# Supplementary Note: Computed Mutational Analysis of a Minibinder Against a Histidine Kinase

The target is a histidine kinase from Xanthomonadaceae; the sequence used here may be a single domain of it.

Target sequence: MDPSARADGEFRQWMHRLRNELNGVAMATAAAAALLDAGAPPEQVARNLGRAQDACRRCRDLLQDVPEPGP

Starting minibinder, the initial parent: MSEPELLAEFARELRRALAGEELDLEEALEIIRKYRKKFEEIDPDSDWPDLLISEFYLGFAAIRKLQERLKKKIKKKKKKKKKKKKK

Predicted structure:
């Protein structure tokens, strides 16, 4: 059994999931900003802002179970 | 303090800022800046803390800026409605 290798794998998977959510934040925010610049209906801008905020909340959830970084 | 301990502290403080129905992005950004310095002090050669911290900062700062733009437009609409009712 190699606990250090298992822990490193868990941290890498956690980092990957977290970075995917942060990419979602960036994408949804960019979409909302582009819609706002184009004069789109406020509801459409709000939906994309909501998507960005939901991704932030998923980041919050991932921060609850933080694995230890490997050596 | 070790990197795992510092990451756990960062996670706890950032979760607190994000716990409410409305995300306190100003507090979250202050936490991110605080822990960026702390991670650099512990291990300036480690790549993952700078990457993670930078992505948090850029994403949350962009949302905060967008929210400020939207709040500004909502306030303008409410002022127009109040003036129309008075007239």
């Amino acid at each position: 059994m190699d606990p250090s290798a298992r822990a490193d794998g868990e941290f890498r998977q956690w980092m990957h999931r977290l970075r995917n959510e942060l990419n979602g934040v960036a994408m949804a925010t960019a979409a909302a900003a582009a819609l706002l610049d184009a004069g789109a209906p406020p509801e459409q801008v709000a939906r994309n802002l909501g998507r960005a905020q939901d991704a932030c909340r998923r980041c919050r959830d991932l921060l609850q179970d933080v694995p230890e970084p490997g050596p | 303090m070790s990197e795992p301990e510092l990451l756990a502290e960062f996670a706890r403080e950032l979760r607190r800022a994000l716990a409410g129905e409305e995300l306190d992005l100003e507090e979250a950004l202050e936490i991110i800046r605080k822990y960026r310095k702390k991670f650099e002090e512990i291990d300036p050669d480690s790549d993952w803390p700078d990457l993670l911290i930078s992505e948090f900062y850029l994403g949350f700062a962009a949302i905060r800026k967008l929210q400020e733009r939207l709040k500004k437009k909502i306030k303008k609409k409410k002022k127009k409605k109040k003036k129309k009712k008075k007239k």

Every structure and every binding outcome below is inferred by computation; nothing has been measured.

## The centre of helix 3 and the inner face of helix 1

The F56A mutation shortens a side chain in the middle of the binder's helix 3. The mutant is expected to be a far weaker binder than the parent, which is kept. In the parent, Phe56 lies against the target's Leu18, Leu22 and Leu63; Ala56 reaches only the target's Leu22. Contacts also thin out nearby, with the binder's Leu7 leaving Trp14, Leu66 leaving Leu49 and Leu70 leaving Leu36. The likely reason is that a methyl group is too small to fill the greasy space that the aromatic ring occupies.

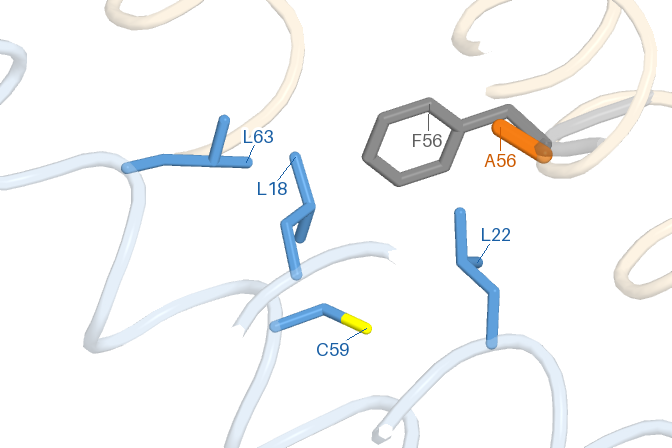
Close-up of F56A, with the old side chain in gray, the new one in orange and target residues Leu18, Leu22, Cys59 and Leu63 in blue. In every panel, a dashed line is a polar contact in that particular model; the text goes by what most predictions agree on, which may be fewer bonds.

L18F is a mutation near the end of the binder's helix 1. Predicted binding falls sharply, so the parent is unchanged. The parent's Leu18 packs on the target's Arg60 and also hydrogen-bonds to it through its backbone. Phe18 still packs on Arg60 and adds the target's Leu63, but the backbone hydrogen bond is gone. At the other end of the helix, the binder's Pro4 and Leu7 give up Pro69 for Phe11 and Met15 respectively. A plausible reading is that the bulkier ring does not fit here without shifting helix 1.

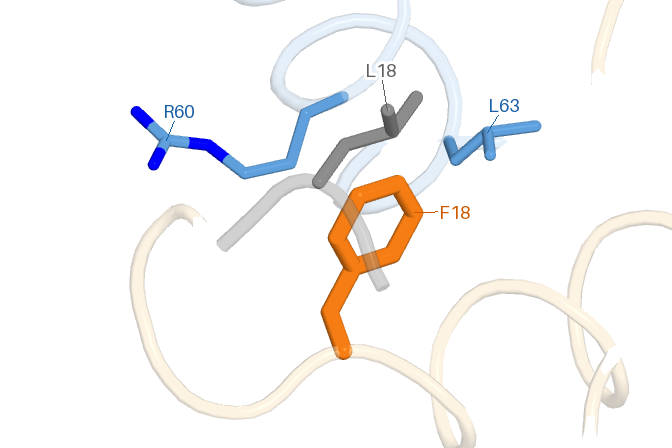
Close-up of L18F, with the old binder laid onto the new pose and target residues Arg60 and Leu63 drawn.

The A11E + E21R mutant changes the middle of helix 1 and the loop that follows it. It is modelled as a far weaker binder, and the parent remains in place. In the parent, Ala11 sits against the target's Leu63, while Glu21 hydrogen-bonds to the target's Arg57 through its backbone. The mutant has no reliably placed interface, so its new contacts cannot be read. One inference is that a charged Glu11 suits the nonpolar Leu63 poorly, but the two mutations are not separated, and either could be responsible.

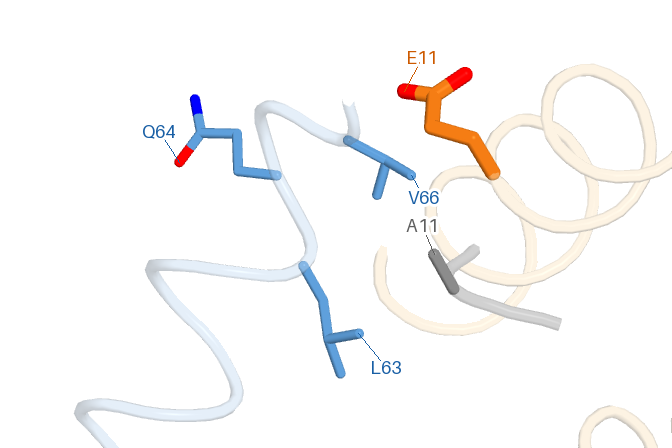
Close-up of A11E, with the variant laid onto the earlier design's pose and target residues Leu63, Gln64 and Val66 drawn.

## Helix 1 together with the later turns of helix 3

R15V + L66M pairs a helix 1 mutation with one far along helix 3. Predicted binding is about the same as the parent's, and the parent is retained. Arg15 packs on the target's Leu63 and Gln64; Val15 keeps both and adds Arg60. Leu66 touches the target's Ala32, Ala33 and Leu49, and Met66 keeps these while also reaching Thr29 and Leu36. The binder's Leu70 shifts from Leu36 to Pro42 and Ala46. Methionine is also nonpolar, which probably helps it replace leucine here, although offsetting effects of the two mutations cannot be excluded.

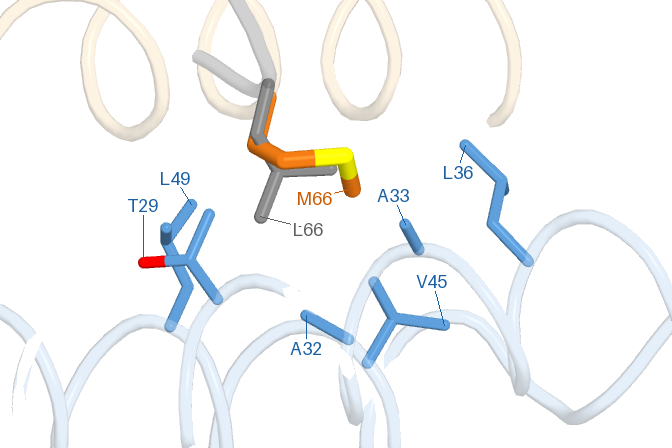
Close-up of L66M in the R15V + L66M mutant, with target residues Thr29, Ala32, Ala33, Leu36, Val45 and Leu49 drawn.

The L18K + L52I mutant alters the end of helix 1 and the first half of helix 3. It is expected to bind far more weakly than the parent, which stands. The parent's Leu18 holds the target's Arg60 by packing and a backbone hydrogen bond, and its Leu52 packs on the target's Trp14, Met15 and Leu18. Neither replacement can be placed with confidence. Lysine and the target's Arg60 are both positively charged, so repulsion may contribute, but the share due to L52I is unknown.

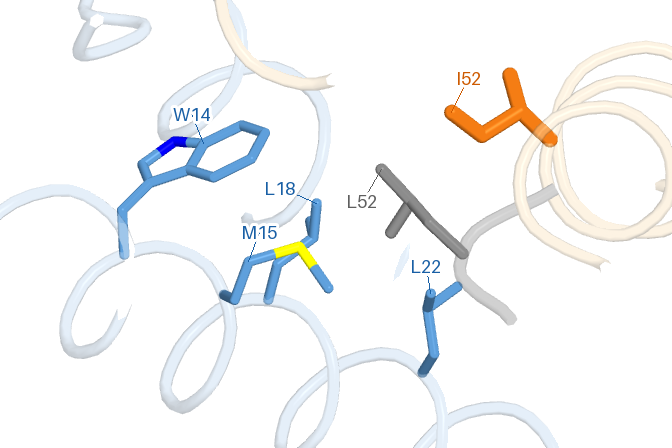
Close-up of L52I in the L18K + L52I mutant, with the variant laid onto the earlier design's pose and target residues Trp14, Met15, Leu18 and Leu22 drawn.

In A11I + L66M, the middle of helix 1 changes along with the later part of helix 3. This mutant is predicted to be a far weaker binder, and the parent does not change. Ala11 rests on the target's Leu63, and Leu66 on Ala32, Ala33 and Leu49, but the mutant's own contacts are too uncertain to describe. Since L66M is tolerated alongside R15V in the same parent, suspicion falls on A11I. Isoleucine is greasy like alanine but larger, which hints at little spare room beside Leu63.

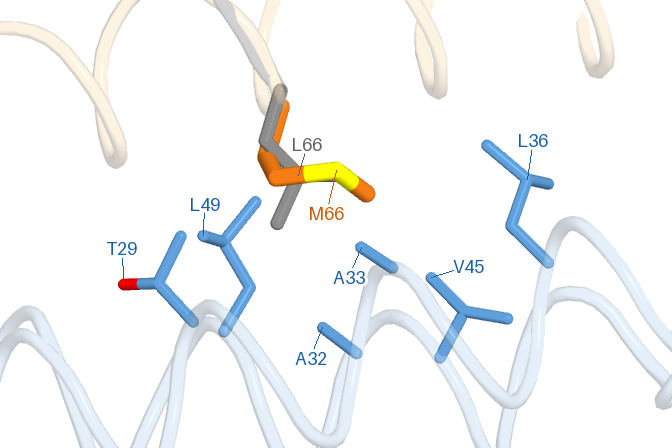
Close-up of L66M in the A11I + L66M mutant, with target residues Thr29, Ala32, Ala33, Leu36, Val45 and Leu49 drawn.

## The Arg19 side and the loop after helix 1

L51H sits in the first half of helix 3. The computed binding is essentially level with the parent's, and the mutation is not carried forward. Leu51 packs on the target's Arg19, whereas His51 makes no lasting contact with the target. The binder's Trp48, Glu55 and Ala62 also lose their respective contacts with Met15, Leu22 and Thr29. The parent's Glu55 forms a salt bridge with the same Arg19, so the leucine's contribution there may simply be small.

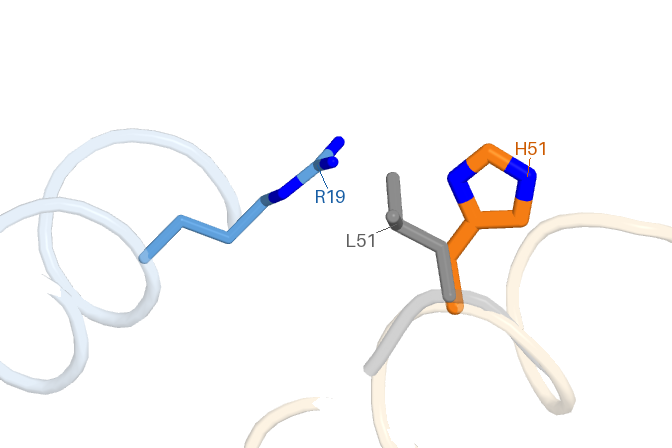
Close-up of L51H, with target residue Arg19 drawn.

F56H returns to the centre of helix 3 with a smaller, more polar ring. The mutant is modelled as a far weaker binder, and the parent is retained. Of the three target leucines that Phe56 touches, His56 keeps only Leu22, losing Leu18 and Leu63. The binder's Leu52, Glu55 and Ala62 lose packing on Met15, Arg19 and Thr29, while its Leu70 and Lys77 gain contacts around the target's Pro42. An aromatic ring alone seems insufficient; the pocket probably calls for a fully greasy one.

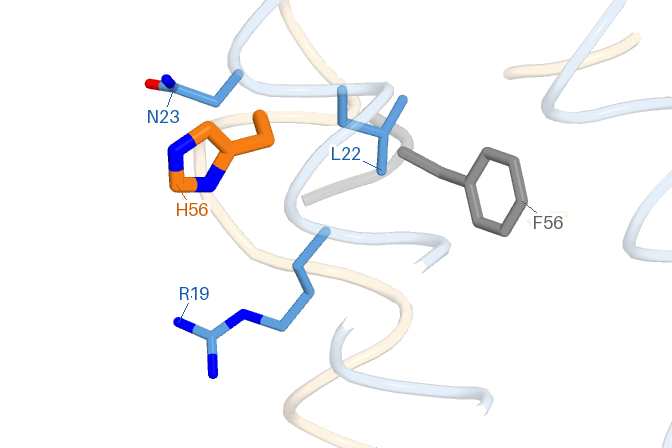
Close-up of F56H, with the old binder laid onto the new pose and target residues Arg19, Leu22 and Asn23 drawn.

The A19D mutation lies in the loop after helix 1. No real change in binding is expected, and the parent stays as it is. Ala19 only grazes the target's Arg60, and so does Asp19. Although opposite charges attract, the acid does not settle into a firmer contact in the model, which may be why it brings no predicted benefit.

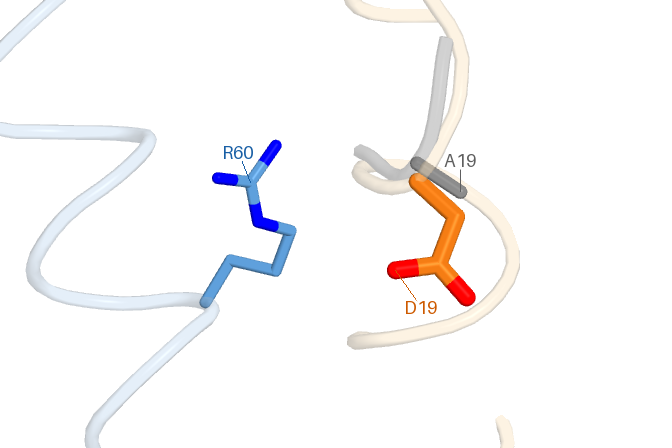
Close-up of A19D, with target residue Arg60 drawn.

## The Leu49 side of helix 3

R15H + L66A combines a helix 1 mutation with a truncation late in helix 3. Binding is predicted to be far weaker, leaving the parent in place. His15 packs on the target's Arg60 and Gln64, giving up Leu63. Ala66 holds only Leu49, having lost Ala32 and Ala33. Elsewhere, the binder's Leu7 loses Pro69, and its Leu51 and Glu55 lose packing on Arg19. The lost greasy volume at position 66 is a reasonable suspect, but this mutant alone does not separate it from R15H.

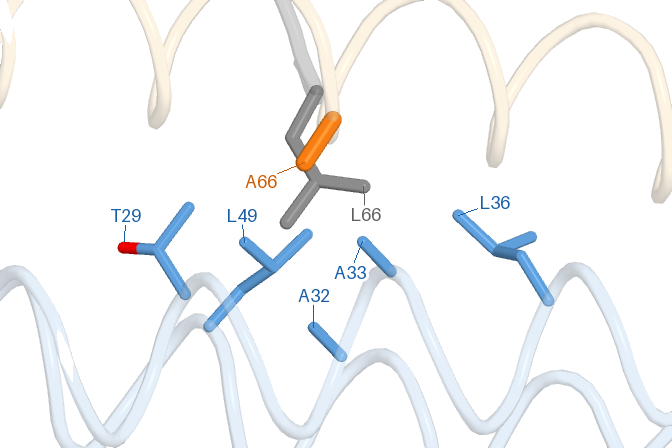
Close-up of L66A in the R15H + L66A mutant, with target residues Thr29, Ala32, Ala33, Leu36 and Leu49 drawn.

A19S + L70Y joins the loop after helix 1 to the far part of helix 3. The mutant is expected to be a far weaker binder, and the parent is kept. Ser19 grazes the target's Arg60 just as Ala19 does. Tyr70 exchanges Leu36 for Pro42, Ala46 and Leu49 while keeping Val45. The binder's Leu7 loses Trp14 and Pro69, and its Leu52 loses the target's Leu18. Tyr70 gains more contacts than it loses, so the local picture does not explain the size of the drop, and neither mutation can be blamed on its own.

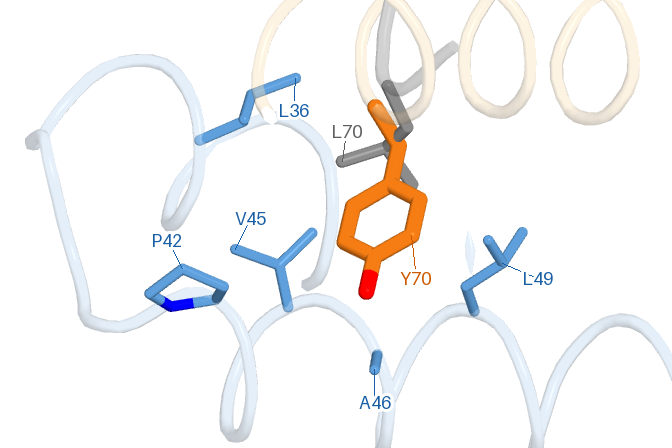
Close-up of L70Y in the A19S + L70Y mutant, with target residues Leu36, Pro42, Val45, Ala46 and Leu49 drawn.

L66E puts an acid late in helix 3, where the parent has leucine. The mutant is predicted to be a weaker binder, a plain loss but not among the steepest, and the parent is unchanged. Glu66 keeps the target's Ala33 and Leu49, loses Ala32, and picks up Thr29 and Leu36. Contact is therefore not what is missing. More likely, a negative charge is poorly served by a surface made mostly of nonpolar side chains.

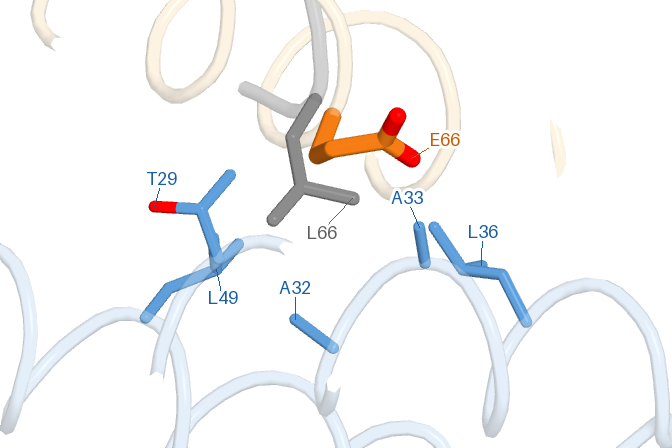
Close-up of L66E, with target residues Thr29, Ala32, Ala33, Leu36 and Leu49 drawn.

With Q67E, the neighbouring residue on helix 3 exchanges a neutral amide for an acid. Modelled binding drops by a large margin, so the parent carries on. Gln67 packs on the target's Leu49; Glu67 leaves it and hydrogen-bonds to the target's Gln53 instead. The binder's Leu70 also moves from Leu36 to Pro42 and Ala46, a shift seen in R15V + L66M without a predicted penalty. The added charge may be costly here, but the contacts do not account for so large a fall.

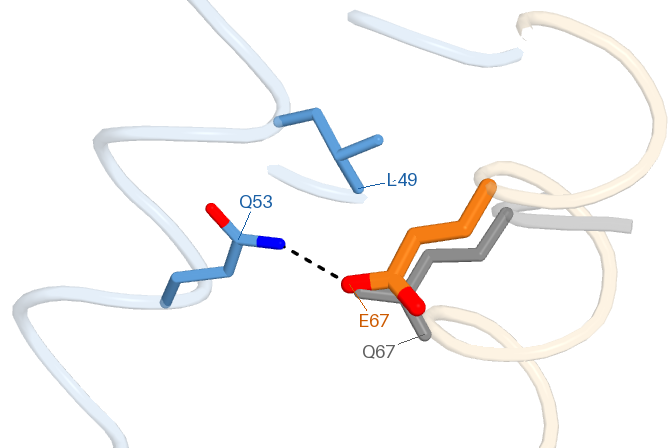
Close-up of Q67E, with target residues Leu49 and Gln53 drawn.

## The Val25 and Ala52 groove

I63L changes only the shape of a greasy side chain in the second half of helix 3. The mutant is expected to be a stronger binder, and it becomes the new parent. Ile63 packs on the target's Val25, Thr29 and Ala52; the binder's new Leu63 keeps Val25 and Ala52 but not Thr29. The binder's Trp48, Ala62 and Leu66 also each lose a contact, with Met15, Thr29 and Leu49 respectively. Leucine's different branching may suit the groove better, yet the contact list, which only shrinks, does not show why.

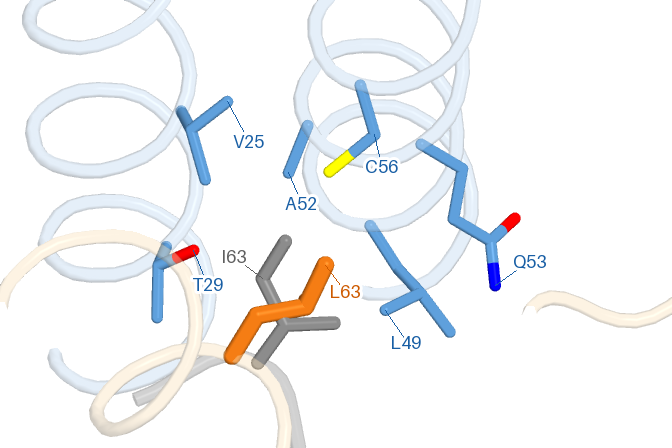
Close-up of I63L, with target residues Val25, Thr29, Leu49, Ala52, Gln53 and Cys56 drawn.

## Helix 1 and the two ends of helix 3

L14M + D50L, made in the I63L parent, changes helix 1 and the early part of helix 3. This mutant is again predicted to bind more strongly, and both mutations join I63L in the new parent. Met14 packs on the target's Leu63 as Leu14 does, and position 50 has no lasting target contact before or after. Nearby, the side chain of the binder's Arg15 gains a hydrogen bond to the backbone of the target's Leu63, and Trp48 regains Met15. Pro4, Leu7 and Leu52 each lose a contact. The new hydrogen bond may help, but the gain cannot be assigned to either mutation.

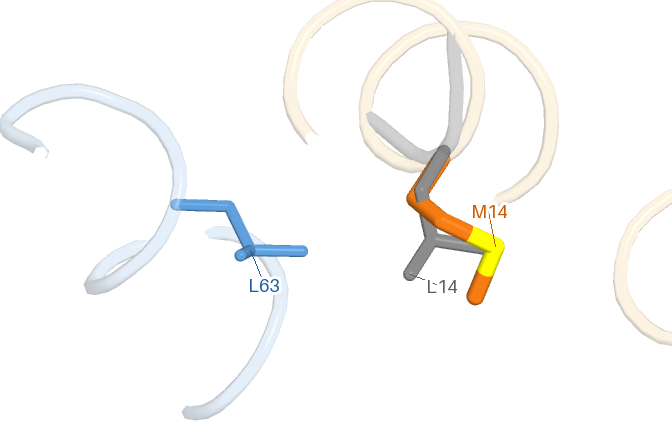
Close-up of L14M in the L14M + D50L mutant, with target residue Leu63 drawn.

P4A trims the start of helix 1. Predicted binding is about equal to the parent's, and proline stays. Both Pro4 and Ala4 pack on the target's Pro69, and the only listed loss is the binder's Trp48 leaving Met15. The small alanine apparently supplies enough nonpolar surface for this contact.

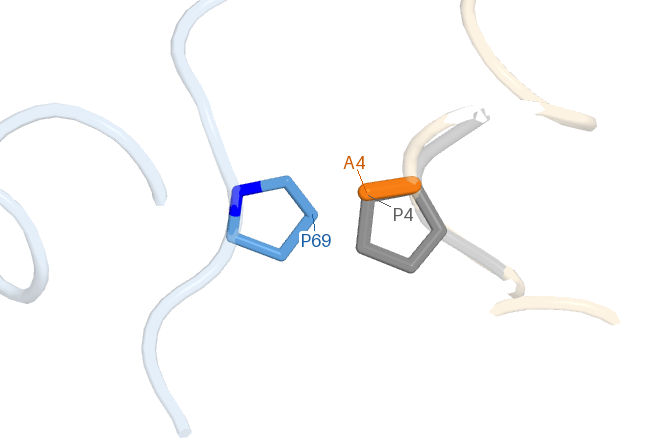
Close-up of P4A, with target residue Pro69 drawn.

L70Y is tested by itself in the current parent, toward the far end of helix 3. It is expected to bind about as well as the parent, which is not replaced. Leu70 packs on the target's Leu36, while Tyr70 turns to Val45, Ala46 and Leu49. The binder's Gln67 gains packing on Leu49 and a hydrogen bond to Gln53, and Lys77 reaches Pro42. These gains may offset the lost Leu36 contact. The steep drop of A19S + L70Y is not reproduced, but that mutant also has A19S and an earlier parent, so the cause of the difference stays open.

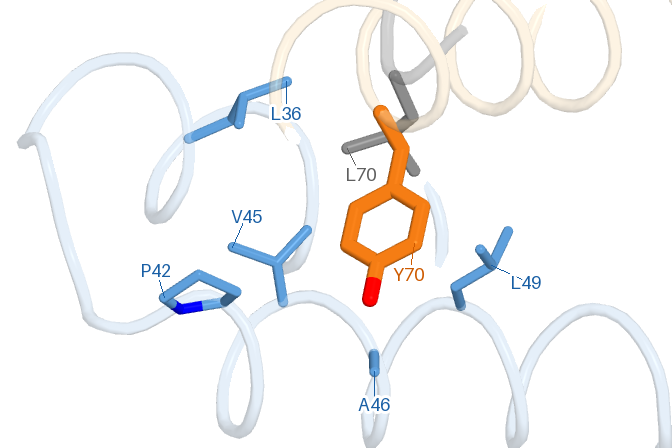
Close-up of L70Y, with target residues Leu36, Pro42, Val45, Ala46 and Leu49 drawn.

P4A + R15H changes two positions on helix 1. The modelled binding is again much like the parent's, and neither mutation is adopted. Ala4 keeps the target's Pro69. His15 packs on Arg60 and Gln64, but gives up both the packing on Leu63 and the side-chain hydrogen bond to its backbone. Since the predicted level holds, that hydrogen bond may contribute little, unless P4A compensates.

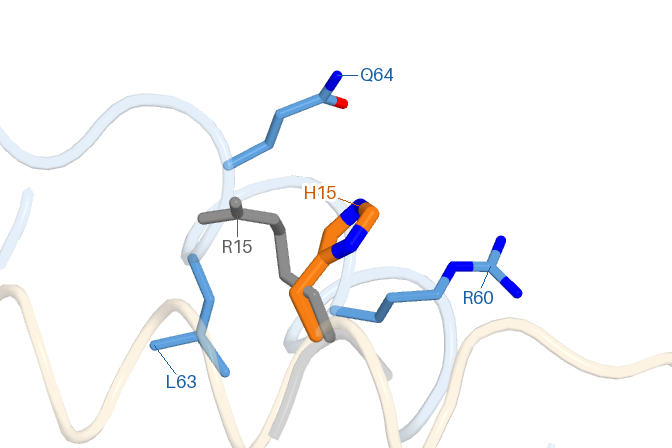
Close-up of R15H in the P4A + R15H mutant, with target residues Arg60, Leu63 and Gln64 drawn.

## The final complex

The best design is the parent carrying I63L + L14M + D50L, which is predicted to be a stronger binder than the starting design.

Final minibinder: MSEPELLAEFAREMRRALAGEELDLEEALEIIRKYRKKFEEIDPDSDWPLLLISEFYLGFAALRKLQERLKKKIKKKKKKKKKKKKK

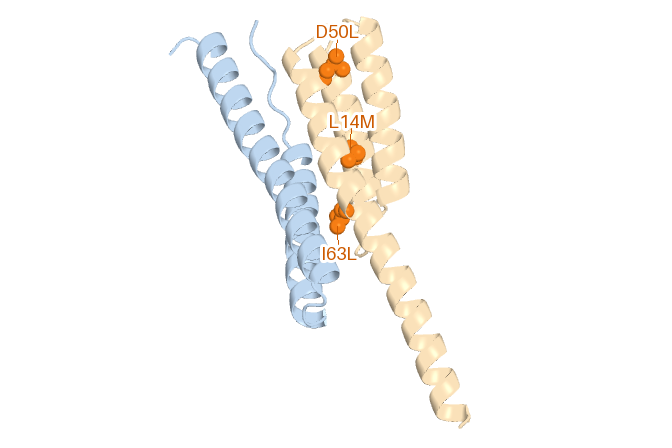
The whole final complex, with the target in pale blue, the binder in pale orange and the side chains that differ from the start shown as orange spheres.

## What this target wants from a binder

The predictions favor a greasy core along helix 3. Phe56 is its clearest anchor: it fills the space between the target's Leu18, Leu22 and Leu63, and both alanine and histidine are predicted to cost a great deal. Position 63 should be nonpolar, with leucine favored over isoleucine beside the target's Ala52. Position 66 also favors a nonpolar side chain of some length. Glutamate alone is predicted to weaken binding there, methionine is tolerated in one pairing, and the poor result with alanine is clouded by a second mutation.

On helix 1, the predictions favor leucine at position 18, where the backbone hydrogen-bonds to the target's Arg60. Phenylalanine is unfavorable by itself, and lysine fares badly in a pair. Small alanine looks best at position 11, against the target's Leu63, though both larger replacements are tested only in combination. Methionine at position 14 comes with a predicted gain that it shares with D50L.

Other positions look more forgiving. Position 4 accepts proline or alanine against the target's Pro69, position 51 accepts histidine, and position 19 accepts aspartate. Position 15 tolerates valine or histidine in some pairings, and position 70 accepts tyrosine in the later parent.

The main thing to avoid is a new negative charge against the target's nonpolar helix surface, as at positions 66 and 67; glutamine is the better choice at 67. Charge does have a place where the target offers a partner: in the modelled final complex, the binder's Glu55 pairs with Arg19 and its Arg69 with Asp37. Neither residue is varied here, so their importance remains an expectation. Contact counts are also a poor guide by themselves, since I63L loses contacts and is still predicted to improve binding.